A glutamate on a loop of the target, an anti-anti-sigma factor from Burkholderiales, faces the VL domain of this antibody Fv, while two nearby helices face VH.

Target: MLILPQALTQTQATQSLAGLAAEMANEGEQVVVDVAPLAQFDSVALAVLLALHRQAQALGKSLQLQGTPPRLADLARLYGVSDLLGLAPAVAPAGPR

Starting binder: VH: QVQLVQSGAEVKKPGASVKVSCKASGYTFTSQLIHWVRQAPGQGLEWMGRIFPEQDITKYAPRLQDRVTMTRDTSTSTVYMELSSLRSEDTAVYYCARPYRIRGWYWGQGTTVTVSS VL: DVVMTQSPLSLPVTLGQPASISCKSSQSLLRSNGNNGLNWFQQRPGQSPRRLIYWASNRLSGVPDRFSGSGSGTDFTLKISRVEAEDVGVYYCMQSLAAEYTFGQGTRLEIK

Here is the predicted structure of the unmutated complex.
Amino acid sequence: MLILPQALTQTQATQSLAGLAAEMANEGEQVVVDVAPLAQFDSVALAVLLALHRQAQALGKSLQLQGTPPRLADLARLYGVSDLLGLAPAVAPAGPR
Amino acid sequence: QVQLVQSGAEVKKPGASVKVSCKASGYTFTSQLIHWVRQAPGQGLEWMGRIFPEQDITKYAPRLQDRVTMTRDTSTSTVYMELSSLRSEDTAVYYCARPYRIRGWYWGQGTTVTVSS
Amino acid sequence: DVVMTQSPLSLPVTLGQPASISCKSSQSLLRSNGNNGLNWFQQRPGQSPRRLIYWASNRLSGVPDRFSGSGSGTDFTLKISRVEAEDVGVYYCMQSLAAEYTFGQGTRLEIK
């Protein structure tokens, strides 16, 4: 399981991404990413998660996020990347209302 | 198009070592896992391990851990599997494989290693 | 070590009839998200293996609808609804839940 750091802003992004990518190679074909520890972040956190998804695909793996903070889910929605990150609801409740 | 081209067949004596190469040809090298799988004559598949060439990170099957070493040469887009202290039971076809498309694996052509007295 | 056990090891089948192959793991392959780290591979005579099924029930692109996978936890099944001549070969389950992958012994499917 990959565990996100407490902070993911511009300052931490490159090194955190490299470390998490290295850890991913030692997982099975489905990699669980624990997002719950993440407290200090901006849209750079989305960029890191998207980069991890691309690398998982290259490694023949998939990512699954768990413990995603509501504010990060809101950011993903605002930037239109919820589906790519697997954060979209299984049922799309907003449609027919 | 990416291809995996393996080194040729080898005949070895018990107690020797063998080093099989697997070269990725094409534009996509570095960030992909390379798995090694072997198949003894008339037997099933045995996963031997994998290497992540970009960061030289390896994982080996526990049964082979003390005899197998996987390495890479990033300048030639090549990974190697070395098996030491060979036994007759190590006679097999050795394959390298990598991820291809969604959940697919692309396999090298195989390398026959024969261990005989 | 996760041990994968297949049955039967040899499966003669009449063309057009169904086939069923069982795979049992020594440990649960179920993840907290409901997916199982279980795969099915096919090796046709003289060919390299290819993956047919991932996560117990998901077909790869280009795999015919007559192949289906089911099961969860420790018990899994591959079914072929109507066996065709090109289905001859050896079928392996493989667990990819752990970092160390393991294959079952294989099931040889033959046409009678």
């Amino acid at each position: 399981m990959l565990i996100l750091p407490q902070a993911l802003t511009q300052t931490q992004a490159t090194q955190s991404l490299a470390g998490l990518a290295a850890e991913m190679a030692n997982e099975g074909e489905q990699v669980v990413v624990d997002v719950a520890p993440l407290a200090q972040f901006d849209s750079v956190a989305l960029a890191v998660l998207l980069a991890l998804h691309r690398q998982a695909q290259a490694l023949g793996k998939s990512l699954q996020l768990q413990g995603t903070p509501p504010r990060l889910a809101d950011l993903a929605r605002l930037y239109g990347v919820s589906d790519l990150l697997g954060l979209a609801p299984a049922v799309a409740p907003a449609g027919p209302r | 198009q990416v291809q995996l081209v393996q080194s040729g067949a080898e005949v070895k004596k018990p107690g020797a070592s063998v080093k099989v190469s697997c070269k990725a040809s094409g534009y996509t090298f570095t960030s992909q896992l390379i798995h090694w799988v072997r198949q003894a004559p008339g037997q099933g598949l045995e996963w031997m391990g994998r290497i992540f060439p970009e960061q030289d990170i390896t994982k080996y099957a526990p049964r082979l851990q003390d005899r197998v070493t996987m390495t890479r040469d990033t300048s030639t887009s090549t990974v190697y599997m070395e098996l030491s202290s060979l036994r007759s039971e190590d006679t097999a076809v050795y394959y390298c494989a990598r991820p291809y498309r969604i959940r697919g694996w692309y396999w090298g052509q195989g390398t026959t290693v024969t261990v005989s007295s | 070590d996760v041990v994968m056990t297949q049955s039967p090891l040899s499966l003669p089948v009449t063309l057009g009839q169904p086939a069923s192959i069982s795979c049992k793991s020594s440990q649960s392959l179920l993840r907290s998200n409901g997916n199982n780290g279980l795969n099915w591979f096919q090796q046709r005579p003289g060919q390299s293996p290819r993956r047919l099924i991932y996560w117990a029930s998901n077909r790869l692109s280009g795999v015919p609808d007559r192949f289906s996978g089911s099961g969860s936890g420790t018990d899994f099944t591959l079914k072929i609804s109507r066996v065709e001549a090109e289905d001859v070969g050896v079928y392996y389950c493989m667990q990819s839940l752990a970092a160390e992958y393991t294959f079952g012994q294989g099931t040889r499917l033959e046409i009678k």

That glutamate, E29, starts in a salt bridge with VL R51. Numbering is sequential along each chain, and binder residues are marked VH or VL. All structures and effects on binding described here are computed, not measured. The baseline is the best design so far, beginning with the starting binder.

## Design 1: VH 50 and VL 97

VH R50 in CDR-H2 hydrogen-bonds to the backbone of target A25, and VL L97 in CDR-L3 grazes target G28. Does combining VH R50->Y with VL L97->Y damage the interface?

Result: No, predicted binding improves, and this becomes the baseline. Both tyrosines make only light contact, but the binder shifts. VH F52 trades target A25 for A58, VH K59 bonds to target N26, and contacts with target A22 and Q64 loosen. Neither mutation can be credited alone.

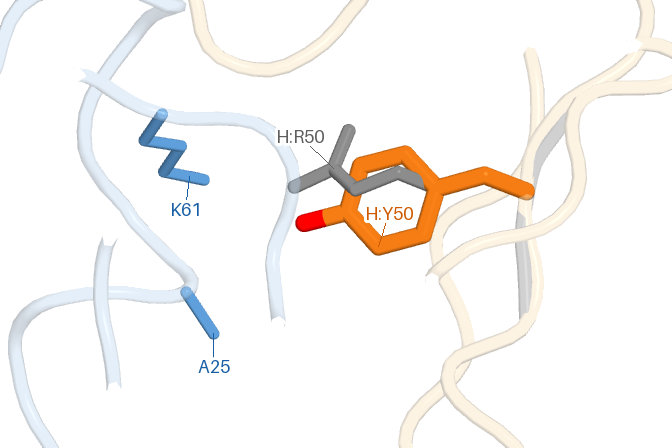
VH R50->Y near target A25 and K61, with the old binder overlaid on the new pose (old side chain gray, new orange, target blue). Only one of the repeated predictions is pictured each time, with dashes for its possible hydrogen bonds; the text follows the consensus of the predictions, so the two can differ.

## Design 2: Valine at VL 96

VL S96 in CDR-L3 rests against target E29, hydrogen-bonding through both backbone and side chain. What would you anticipate from VL S96->V?

Result: A steep predicted decline, with no reliable placement of the binder. Valine lacks the hydroxyl that probably helps hold the glutamate.

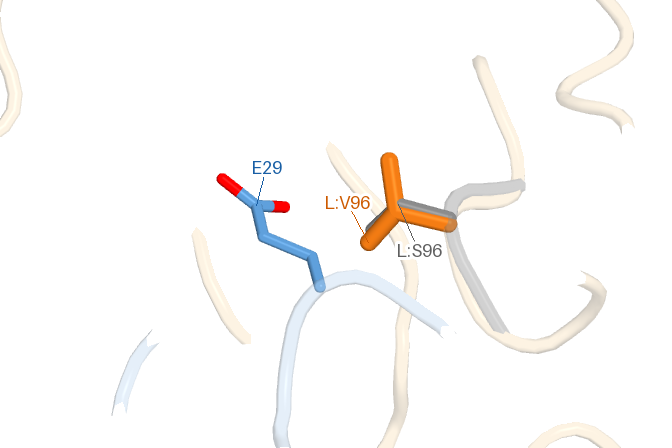
VL S96->V beside target E29, overlaid on the baseline pose.

## Design 3: Arginine at VL 96

Would VL S96->R, replacing the same partner of target E29, hurt the binder's grip?

Result: Yes, modelled binding is far weaker, and no convincing complex forms. Although its charge complements glutamate, arginine is probably too long for this space.

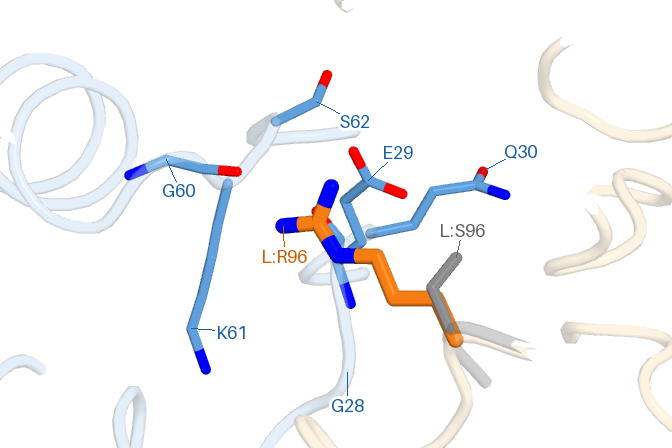
VL S96->R overlaid on the baseline pose among target G28, E29, Q30, G60, K61 and S62.

## Design 4: VH 50 and VL 101

VH Y50 brushes target A25 and K61, while VL Y101 in CDR-L3 brushes target G28 and E29. Does VH Y50->I with VL Y101->R give better affinity than the baseline?

Result: No, predicted affinity is much poorer. The pose is too uncertain to reveal which lost ring or new side chain is responsible.

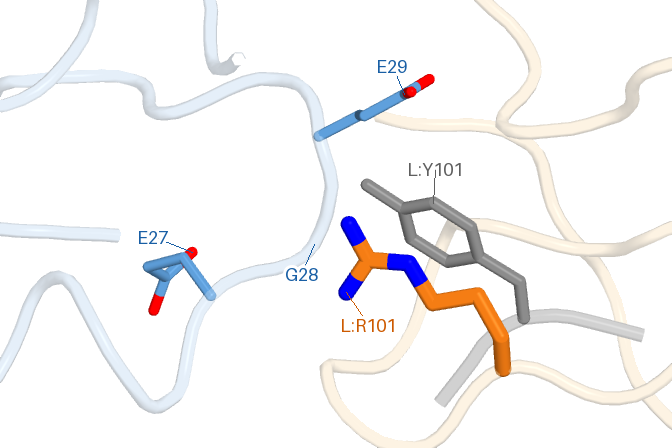
VL Y101->R with target E27, G28 and E29.

## Design 5: VH 32, VH 103 and VL 96

VH Q32 in CDR-H1 skims target A58, VH R103 in CDR-H3 skims target E29 and S62, and VL S96 bonds to E29. Do VH Q32->V, VH R103->Q and VL S96->H together damage the interface?

Result: Yes, binding is expected to suffer badly, and no dependable pose emerges. Losing the serine is a plausible cause, given designs 2 and 3, though it is not isolated here.

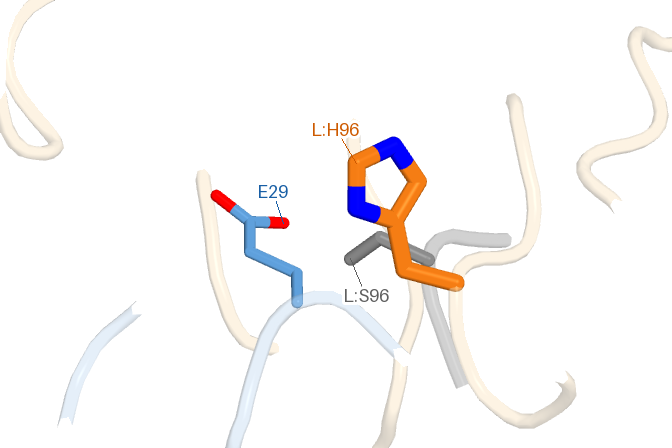
VL S96->H beside target E29.

## Design 6: VL 99

VL A99 in CDR-L3 sits against target N26. What outcome would you expect from VL A99->Y?

Result: A large drop in computed binding, leaving the binder's position unresolved. A tyrosine ring probably cannot fit where the methyl group meets the target.

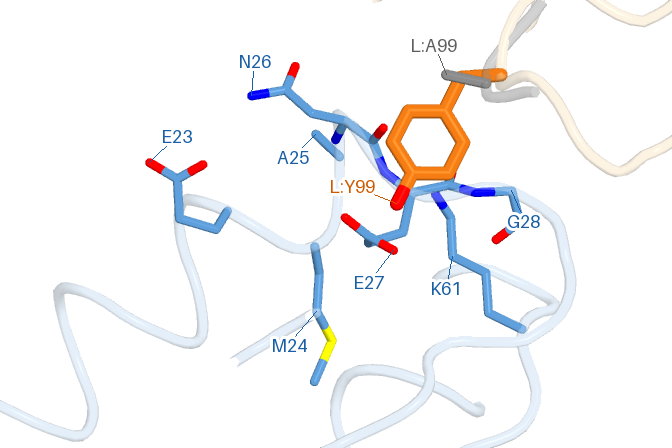
VL A99->Y overlaid on the baseline pose near target E23 through G28 and K61.

## Design 7: VH 103 and VL 33

VH R103 lightly contacts target E29 and S62, as VL N33 in CDR-L1 does target Q30, V32, Q64 and Q66. Would VH R103->H with VL N33->T loosen the grip?

Result: No, predicted binding holds steady, and the baseline stays. The histidine finds no lasting partner, while the threonine bonds to target Q30 and leans on V32 and Q64. VL Y101 gains packing with target E29, but VL N35 and W55 lose theirs with target Q30, so the changes may cancel.

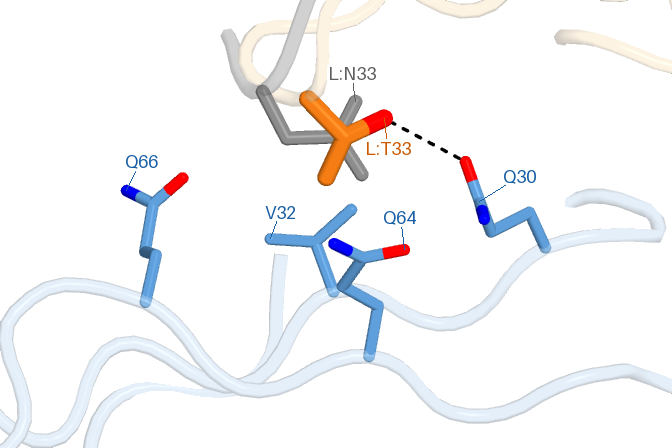
VL N33->T with target Q30, V32, Q64 and Q66.

## Design 8: VH 103 and VL 97

VH R103 skims target E29 and S62, and VL Y97 just reaches target G28. Does VH R103->S with VL Y97->R raise affinity?

Result: No, modelled affinity is far lower. The serine makes no consistent contact, the new arginine grazes target G28, and VL R31 gains a salt bridge with target E27. These contacts do not explain the drop.

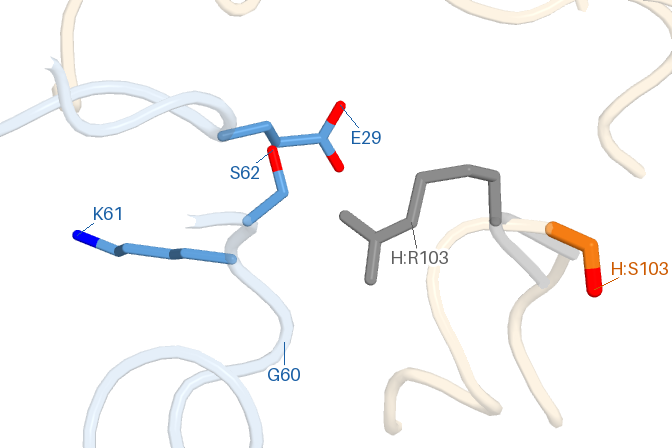
VH R103->S with target E29, G60, K61 and S62.

## Design 9: VH 33 and VL 101

VH L33 in CDR-H1 lies against target L59, and VL Y101 brushes target G28 and E29. Does VH L33->Q with VL Y101->F harm the interface?

Result: Yes, predicted binding suffers. The glutamine still meets target L59 and bonds to its backbone, the phenylalanine grazes target E29, and VL Y97 gains a backbone bond with target G28. The new bonds may not repay losing a nonpolar leucine pairing or the tyrosine hydroxyl.

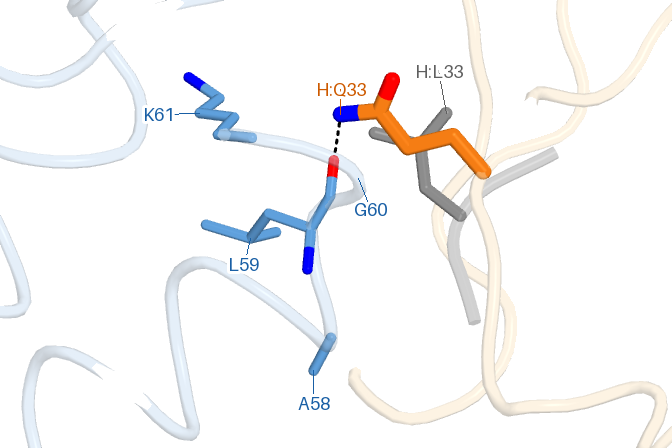
VH L33->Q with target A58, L59, G60 and K61.

## Design 10: VL 31 and VL 32

In CDR-L1, VL R31 leans on target Q30 and VL S32 hydrogen-bonds to target Q66. What would you anticipate from VL R31->S with VL S32->T?

Result: Essentially no predicted change, so neither is kept. The serine bonds to target Q30, the threonine preserves the bond to Q66, and a few contacts form elsewhere. Small polar side chains seem sufficient beside these glutamines.

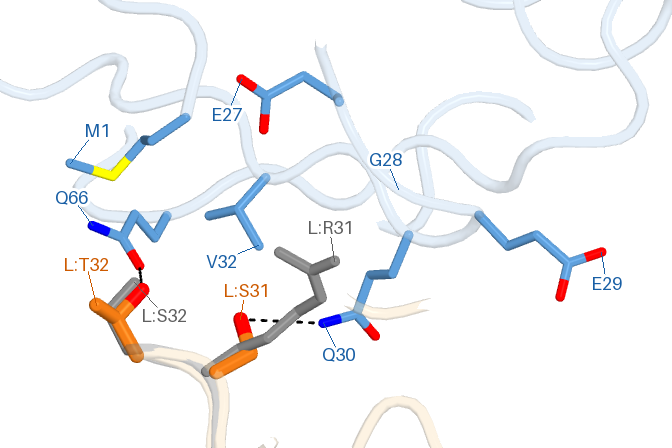
VL R31->S and VL S32->T with target residues including Q30, V32 and Q66.

## Design 11: VH 31, 50 and 55

VH S31 grazes target A58, VH Y50 target A25 and K61, and VH Q55 the target's own Q55. Would VH S31->K, Y50->R and Q55->Y together hurt the grip?

Result: No, the modelled grip improves, and all three enter the baseline. The lysine brushes target A58 and L59, the restored arginine bonds to target A25's backbone despite the positive K61 nearby, and the tyrosine covers target A21 and A22. VH F52, I57 and P99 gain packing while some other contacts lapse. Better coverage of the nonpolar helix faces may explain the joint gain.

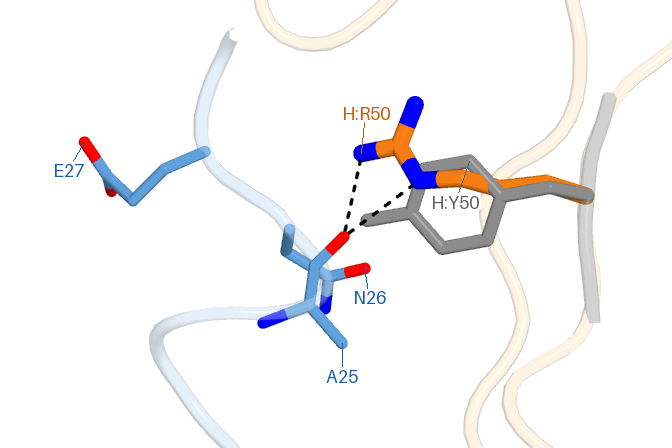
VH Y50->R near target A25, N26 and E27, with the old binder overlaid on the new pose.

## Design 12: VH 31 and VH 52

VH K31 brushes target A58 and L59, while VH F52 in CDR-H2 spans target A25 and L59. Does VH K31->L with VH F52->L beat the baseline's affinity?

Result: No, predicted affinity is poorer. VH L31 only skims target L59, and VH L52 keeps target A25 but loses L59, although VL R31 regains target Q30. Leucine may be too small to bridge both helices as the ring does.

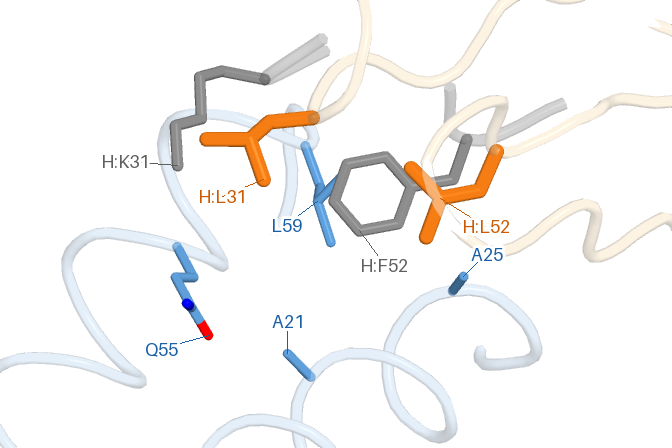
VH F52->L and VH K31->L with target A21, A25, Q55 and L59.

## Design 13: VH 32

VH Q32 makes glancing contact with target A58 and L59. Does VH Q32->G damage the interface?

Result: No, binding is predicted to benefit, and glycine joins the baseline. Its own contacts remain faint, but the backbone of VH K31 bonds to target Q55. VH R50 settles against target A25, bonds to N26 and escapes K61's like charge, while VH P99 and R103 each lose a contact. Glycine may let the surrounding loops seat better.

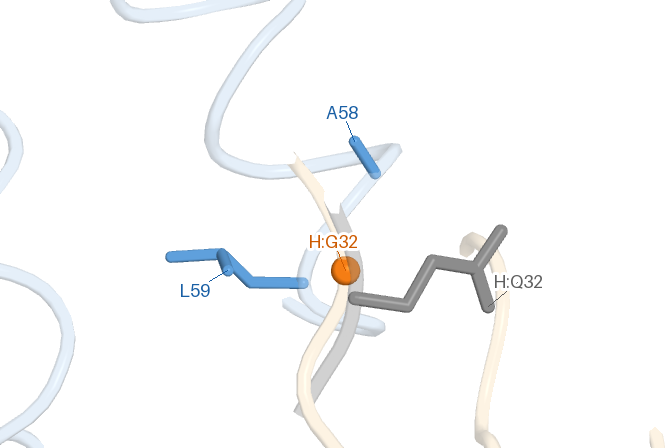
VH Q32->G with target A58 and L59.

## Design 14: VH 100

VH Y100 in CDR-H3 rests on target Q57 and A58. What would you expect from VH Y100->M?

Result: A decline in computed binding. Methionine merely grazes target G60, VH R101 loses its backbone bond to target Q57, and VH I102 loses packing with target E29 and K61. The ring probably braces the loop against the helix end.

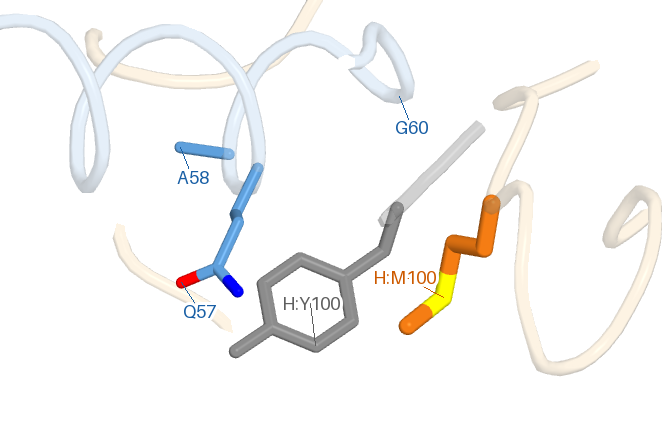
VH Y100->M with target Q57, A58 and G60.

## Design 15: VH 57

VH I57 in CDR-H2 sits against target A22. Would VH I57->D weaken the grip?

Result: No, predicted binding strengthens, and the mutation is kept. Aspartate only brushes target A25 and N26, while VH K59 now lies against N26. The acid may help position that lysine, but the contacts leave the cause uncertain.

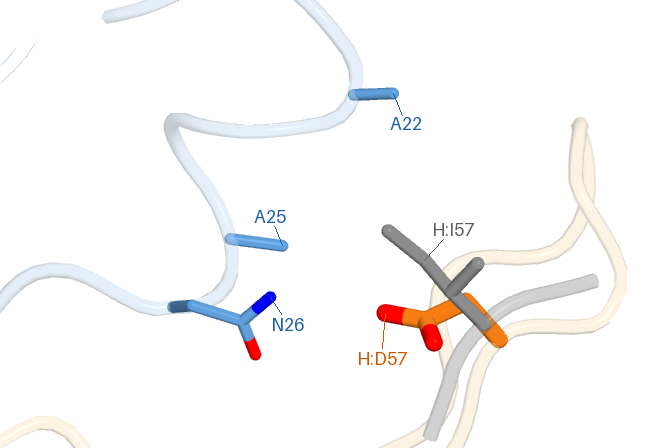
VH I57->D with target A22, A25 and N26.

## Design 16: Aspartate at VL 96

VL S96 still hydrogen-bonds to target E29 through backbone and side chain. Does VL S96->D give better affinity than the baseline?

Result: No, predicted affinity is far poorer. The backbone bond and packing survive, but a negative charge replaces the side-chain bond and probably repels the glutamate. VH K59 and P99 also lose their packing with target N26 and G60, respectively.

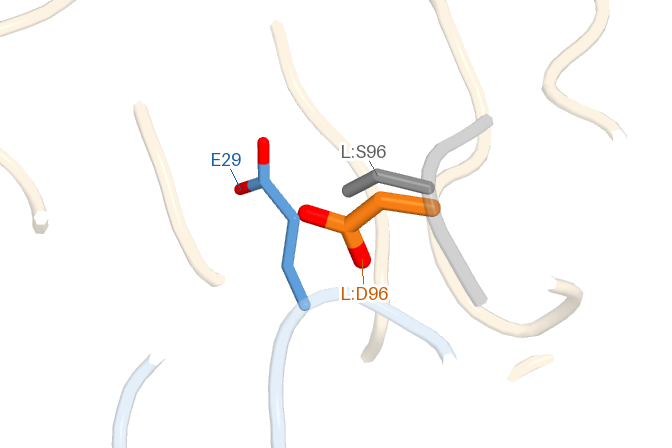
VL S96->D beside target E29.

## What does this target want from a binder?

Design 15 is the best overall, with a confidently modelled interface and far better predicted binding than the start. It carries VH S31->K, Q32->G, Q55->Y and I57->D, plus VL L97->Y.

Final binder: VH: QVQLVQSGAEVKKPGASVKVSCKASGYTFTKGLIHWVRQAPGQGLEWMGRIFPEYDDTKYAPRLQDRVTMTRDTSTSTVYMELSSLRSEDTAVYYCARPYRIRGWYWGQGTTVTVSS VL: DVVMTQSPLSLPVTLGQPASISCKSSQSLLRSNGNNGLNWFQQRPGQSPRRLIYWASNRLSGVPDRFSGSGSGTDFTLKISRVEAEDVGVYYCMQSYAAEYTFGQGTRLEIK

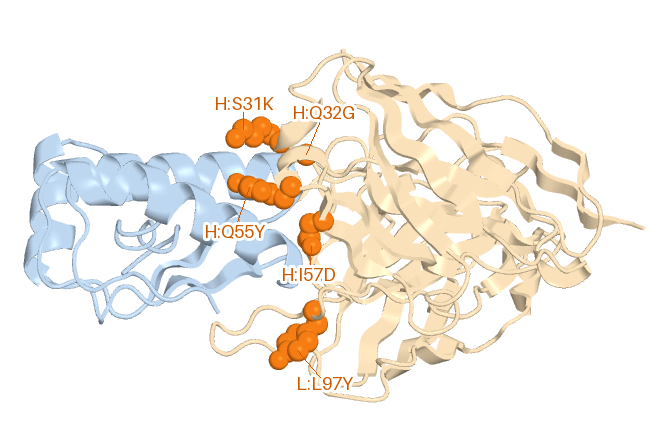
The final complex, with the target pale blue, the binder pale orange and side chains that differ from the start as orange spheres.

Around target E29, the predictions favor a small, neutral hydrogen-bond donor, serine, at VL 96, alongside the positive VL R51 and aromatic VL W55. They favor a small side chain at VL 99 against target N26, and tolerate several polar choices at VL 31 to 33.

On the helices, the favored designs place the nonpolar VH L33 and F52 against target L59, VH Y55 over target A22, and VH Y100 on target Q57 and A58. VH R50 supplies hydrogen bonds to target A25 and N26. Glycine at VH 32 and aspartate at VH 57 each help despite little direct contact.

The predictions argue most clearly against branching, bulk or charge at VL 96, a large ring at VL 99, and losing the ring at VH 100. Replacing VH L33, VH F52 or VL Y101 also looks risky, as does pairing serine at VH 103 with arginine at VL 97, though that evidence comes only from combined mutations.